Student: What is the target, and where does the binder sit on it?

Tutor: It is Sjogren's syndrome scleroderma autoantigen 1 from TACK group archaea, possibly just one domain. A 67-residue helical minibinder covers a largely hydrophobic site formed by a helix, neighbouring loops and part of a strand.

Student: The target sequence is: MGQGRKDDVSRMVDLLRSGAVMLAETCPVCHTPLFKLKSGDVYCAACEKKVLIVKEGEAGEFKVLQLSTIMDLDRTIFAKLAELNDMIRHESDVDRLYELARCLIAWLEALDRVKKLKEDLS

The starting binder is: QNLFALLLRAITKGGKELLKEDGELEKDLEKLMEIEEDDDDEEEVDKLAKKILKKIIKYMRRKKRQN

In silico complex, binder last:
Amino acid sequence: MGQGRKDDVSRMVDLLRSGAVMLAETCPVCHTPLFKLKSGDVYCAACEKKVLIVKEGEAGEFKVLQLSTIMDLDRTIFAKLAELNDMIRHESDVDRLYELARCLIAWLEALDRVKKLKEDLS
Amino acid sequence: QNLFALLLRAITKGGKELLKEDGELEKDLEKLMEIEEDDDDEEEVDKLAKKILKKIIKYMRRKKRQN
Repeated sequence: MGQGRKDDVSRMVDLLRSGAVMLAETCPVCHTPLFKLKSGDVYCAACEKKVLIVKEGEAGEFKVLQLSTIMDLDRTIFAKLAELNDMIRHESDVDRLYELARCLIAWLEALDRVKKLKEDLS
Repeated sequence: QNLFALLLRAITKGGKELLKEDGELEKDLEKLMEIEEDDDDEEEVDKLAKKILKKIIKYMRRKKRQN
């Protein structure tokens, strides 16, 4: 299951001994209880990854997001931009090109928002 | 280093109803408190602590799925 030699339960005992606090929130991927480290970071011992607890909307609902997913988003966006670039390069229909241009703008905006989100988290 | 206190706090945050649903959990916690005072049983302390933590994790996963 886990990577390395320790299982996730052993890692959790170690976290507790080191002063981490178990939270009521669970990991969005594996549903294991999350731990708040003394650094303030929120961590999933089963996935071995940092997690974010993010406010969803103005109603005060919270969403738990895995930090590695957020950090990987720009790679996904760049892959989609590369696909779009190739499609645009091989397209000559004006209406189709307009649709591809709109899609391109949307993905560039997504990239900008991911960049701003990463800056706010650092 | 008091694993009894740490696990009791975890139960309070994660699912205090578990104490009522699992009659052996309270017994396991009492045993942990007793053996934790014996310096020579660190392997037994660690083993029992893992058993208790597994129960807490299983309960929290089940509670999340039912919601």

How are substitutions judged?

Tutor: Every structure and binding effect is computed from a model's assessment of the interface, not measured. Each mutant is built from, and compared with, the reference, meaning the best design so far.

Student: Binder L6, in helix 1, rests against target L16. Might L6->A be expected to bind more poorly?

Tutor: No; it should bind better, and it becomes the reference. A6 still touches target L16, and binder L3 and L7 now join it. The smaller side chain may let its neighbours settle closer.

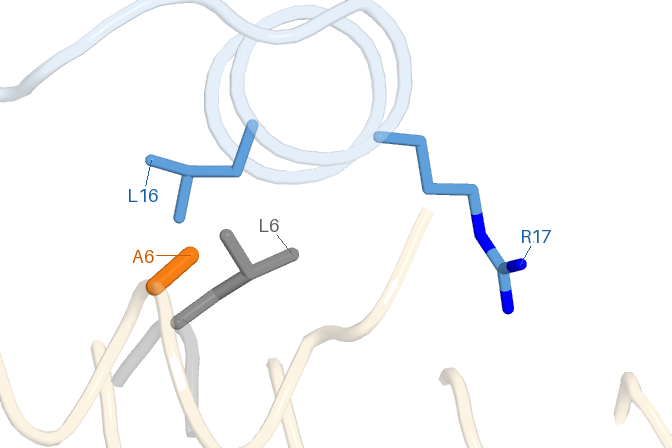
L6->A beside target L16 and R17, with the old side chain gray, the new one orange and target residues blue. In every panel, a dashed line is a polar contact in that particular model; the description keeps to bonds found in a majority of the models.

Student: Binder Q1, in a loop, touches target R17, while L7 meets target L16. How would binding shift with Q1->A and L7->Y?

Tutor: It would likely weaken greatly. A1 has no stable contact, Y7 keeps target L16, and binder L3 loses target V13. The bulky ring may displace helix 1, though either substitution could be responsible.

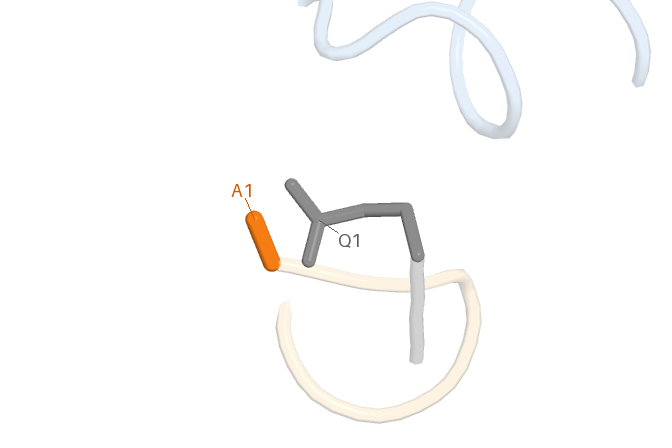
Q1->A, with the old binder overlaid on the new pose and no target residue near enough to draw.

Student: Binder L18, in helix 2, has no lasting target contact. Characterise the effect of L18->V.

Tutor: Neutral: predicted binding is about the same, so the reference stays. V18 also lies off the interface. Binder A49 and M60 gain contacts with target V13 and M22 respectively, without evident benefit.

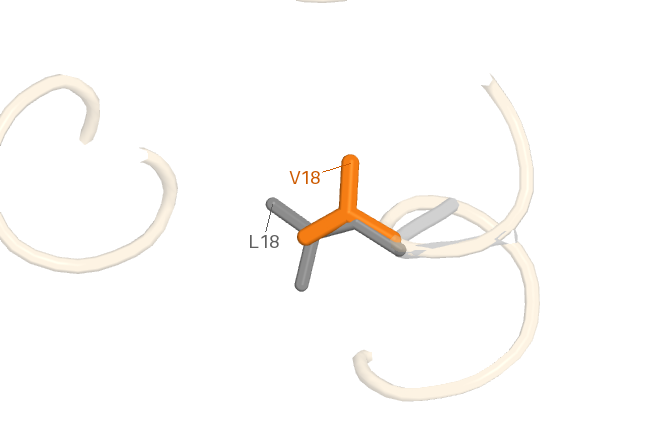
L18->V, with no target residue close enough to show.

Student: In helix 1, binder A10 touches target M22, and K13 grazes target V21, M22 and A24. Might A10->L with K13->I bind more poorly?

Tutor: Yes, poorer binding is expected. L10 still meets target M22, while I13 makes no steady contact. Leucine may be too large here, but its effect cannot be separated from losing the lysine.

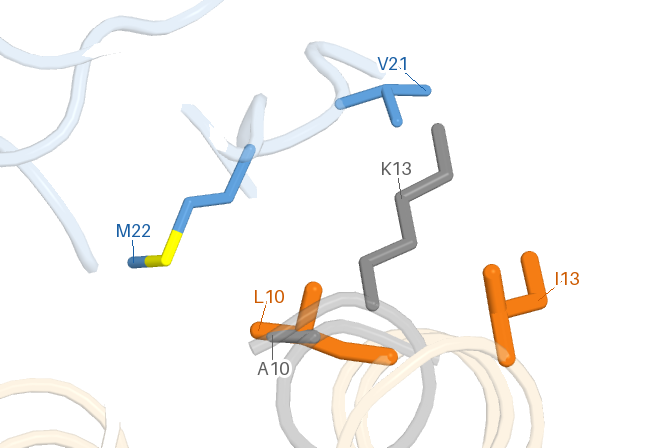
A10->L and K13->I beside target V21 and M22.

Student: Binder I56, in helix 4, lies against target M22. How would binding shift with I56->V?

Tutor: It would probably not shift, and I56 stays. The shorter valine only brushes M22, but binder M60 picks up that residue and A49 reaches target V13, perhaps compensating.

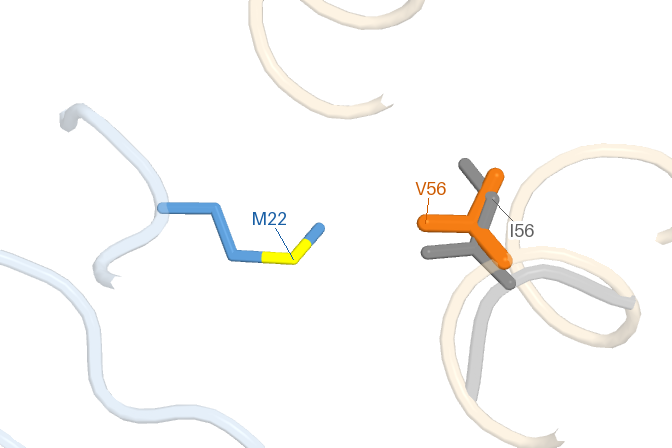
I56->V beside target M22.

Student: Binder L3, in helix 1, nestles against target V13, L16 and R17. Characterise the effect of L3->F.

Tutor: Strongly unfavourable: predicted binding suffers greatly. F3 keeps all three partners, and binder L53 and R61 even gain contacts, so contacts alone do not explain it. Perhaps a rigid ring fits this surface less comfortably than leucine.

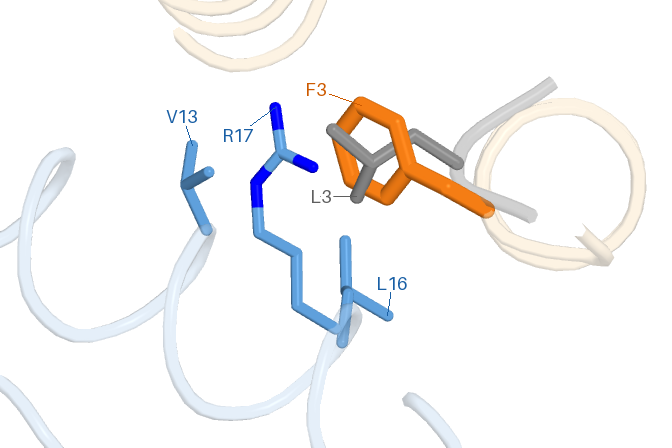
L3->F among target V13, L16 and R17.

Student: Binder K50, in helix 4, touches target V9 and hydrogen-bonds to target S10. Might K50->L, together with L3->E at that V13, L16 and R17 patch, bind more poorly?

Tutor: Yes, far poorer binding is expected. The model cannot place this mutant reliably, so its contacts are unknown. A charge against hydrophobic residues and the removal of a hydrogen bond are both plausible causes.

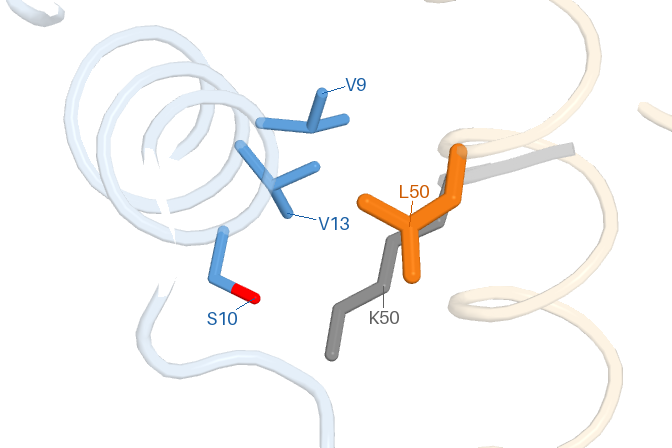
K50->L near target V9, S10 and V13.

Student: Binder D40 sits in a loop, with no regular target partner. How would binding shift with D40->G?

Tutor: Probably very little, so it is not kept. G40 stays off the target too. A salt bridge appears between binder E42 and target R17, with no clear advantage.

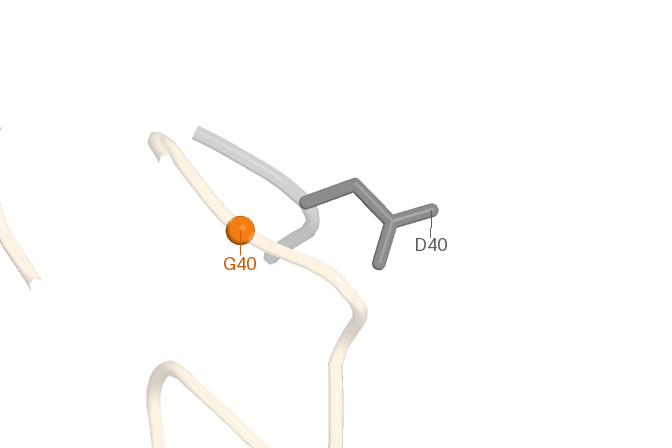
D40->G, with no target residue within drawing range.

Student: In helix 4, binder K54 touches target V9, and K64 skims target T26. Characterise the effect of K54->R with K64->A.

Tutor: Favourable: predicted binding improves, and both enter the reference. R54 keeps V9 and forms a salt bridge with target D7, while A64 sits against target T26 and H31. Binder R61 adds a salt bridge to target D8 and packing against T32, and binder R65 reaches H31. Arginine's reach and alanine's compactness may both help, but neither is tested alone.

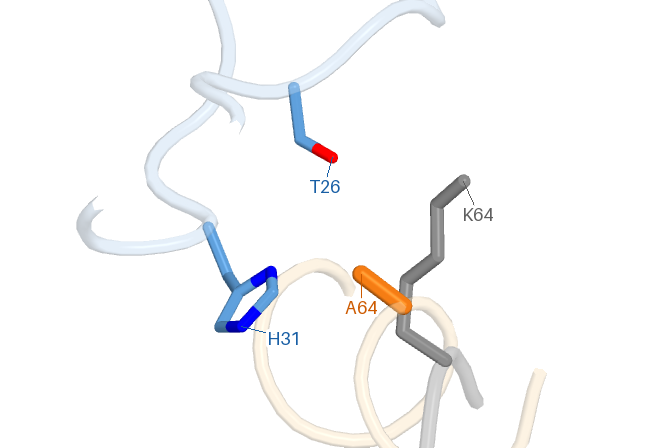
K64->A beside target T26 and H31.

Student: Binder L3 now touches target V13 and R17, and L53, in helix 4, touches target V9 and M12. Might L3->M with L53->F bind more poorly?

Tutor: Yes, much poorer binding is expected. M3 touches only target L16. F53 keeps the old partners and adds target L16, M22 and F35, while binder L7 loses L16. The ring may crowd helix 1, though replacing L3 could also be costly.

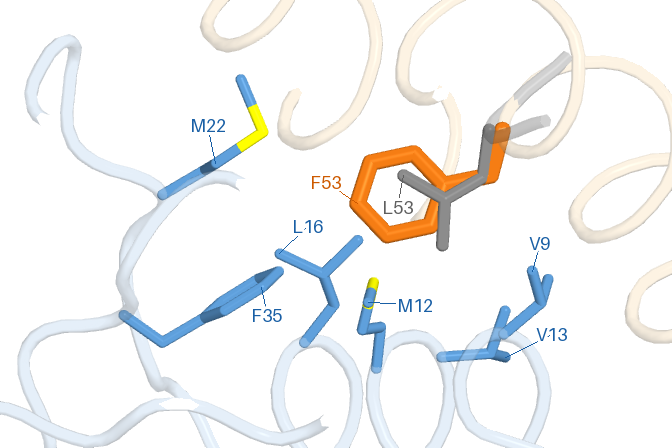
L53->F among target V9, M12, V13, L16, M22 and F35.

Student: How would binding shift if L53->F, at target V9 and M12, came instead with A6->V, where the alanine touches target L16?

Tutor: It would likely weaken sharply. V6 keeps L16 and F53 again spreads across the site, but binder L3, L7 and M60 lose target V13, L16 and A24 respectively. Suspicion falls on the shared phenylalanine, although neither mutant isolates it.

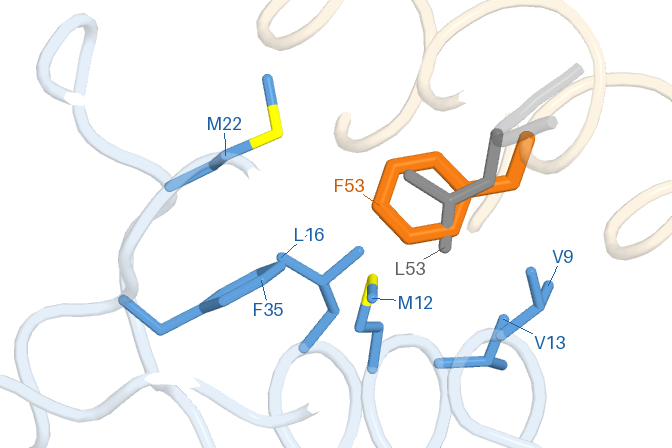
L53->F, with target V9, M12, V13, L16, M22 and F35 around it.

Student: Binder L53 touches target V9 and M12, and I57, a turn along, touches target M12 and P33. Characterise the effect of L53->M with I57->V.

Tutor: Favourable: binding is predicted to improve, and this becomes the reference. M53 adds target V13, L16 and F35, while V57 keeps both partners. Binder E42 gains a salt bridge to target R17, though R61 loses its bridge to target D8 and its hydrogen bond to T32. Flexible methionine may follow the hydrophobic surface without a ring's crowding, with valine making room, but the credit belongs to the pair.

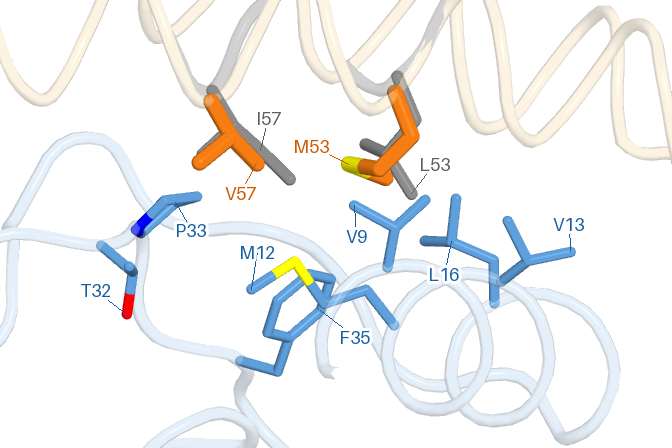
L53->M and I57->V among target V9, M12, V13, L16, P33 and F35.

Student: Binder A10 meets target M22, while E34, in helix 3, has no stable contact. Might A10->Y with E34->D bind more poorly?

Tutor: Yes, weaker binding is expected. Y10 keeps M22 and D34 stays clear of the target. Binder M53 trades target F35 for M22, M60 loses M22, and the E42 salt bridge goes. As with leucine, bulk at position 10 may disturb nearby packing.

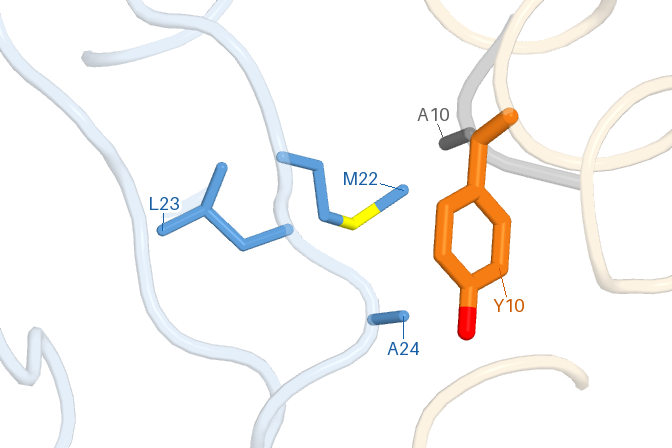
A10->Y beside target M22, L23 and A24.

Student: Binder Q1 touches target R17. In helix 4, R61 lies against target H31 and T32 and hydrogen-bonds to the C30 backbone. How would binding shift with Q1->M and R61->L?

Tutor: It would likely weaken. M1 has no steady partner, and L61 keeps H31 and T32 but cannot make that hydrogen bond. Binder E42, M60 and A64 also lose contacts. The lost polar interactions may matter, though either substitution could be to blame.

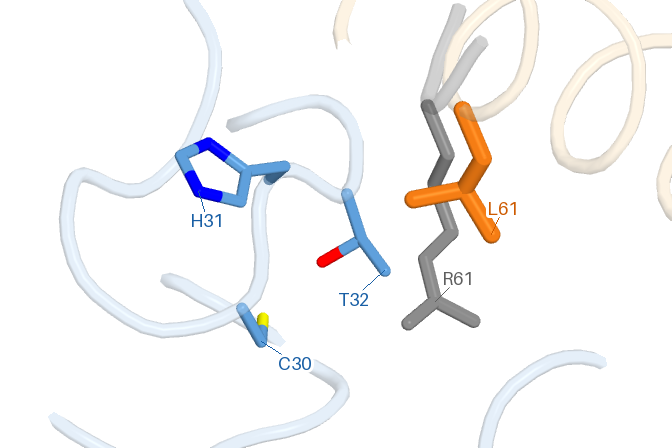
R61->L beside target C30, H31 and T32.

Student: Binder M53 spans target V9, M12, V13, L16 and F35, and R54 touches V9. Characterise the effect of M53->V with R54->V.

Tutor: Neutral: modelled binding is essentially unaltered, and the reference stands. V53 keeps only target V9 and M12, and V54 keeps V9. Binder R61 gives up target C30 but regains its bonds to D8 and T32, possibly offsetting the reduced packing.

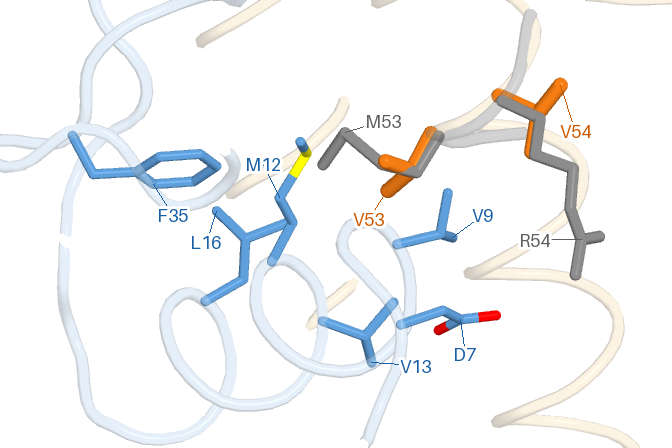
M53->V and R54->V near target D7, V9, M12, V13, L16 and F35.

Student: Binder L3 touches target V13, L16 and R17, and M60, in helix 4, covers target M22, A24, T26 and P33. Might L3->Y with M60->D bind more poorly?

Tutor: Yes, poorer binding is expected. Y3 keeps its partners and adds a hydrogen bond to target R17, but D60 retains only target T26. A short, charged side chain probably suits this mostly nonpolar patch badly, and a ring at position 3 may contribute.

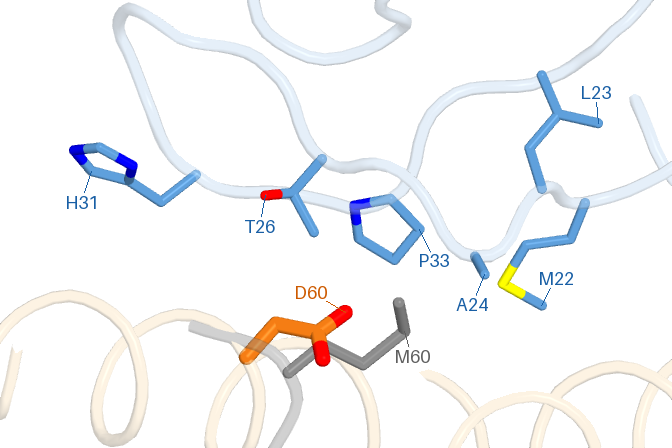
M60->D near target M22, A24, T26 and P33.

Student: Which design comes out best overall?

Tutor: The one carrying L6->A, L53->M, K54->R, I57->V and K64->A. It is predicted to bind far better than the start, with a confidently modelled interface.

Its sequence is: QNLFAALLRAITKGGKELLKEDGELEKDLEKLMEIEEDDDDEEEVDKLAKKIMRKIVKYMRRKARQN

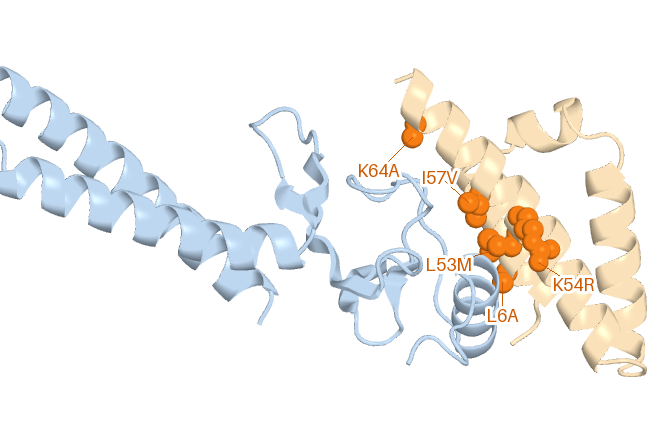
The final complex, with the target pale blue, the binder pale orange and side chains that differ from the start as orange spheres.

Student: So what does this target want from a binder?

Tutor: The predictions favour close hydrophobic packing from helices 1 and 4. On helix 1, that means leucines at 3 and 7 and alanine at 6 around target L16, with another alanine at 10 against target M22.

On helix 4, they favour nonaromatic hydrophobic residues at 53 and 57 over target M12, and methionine at 60 across target M22 and P33. Valine is tolerated at 56, and at 53 and 54 together. Around the edge, the best design has alanine at 64, hydrogen bonds from K50 and R61 to target S10 and C30, and salt bridges from E42 and D46 to target R17.

They disfavour phenylalanine at 3 and, less certainly because the substitutions come in pairs, rings at 7 or 53, bulk at 10, acids at 3 or 60, and leucine at 61. Fit appears to matter more than simply touching more of the target.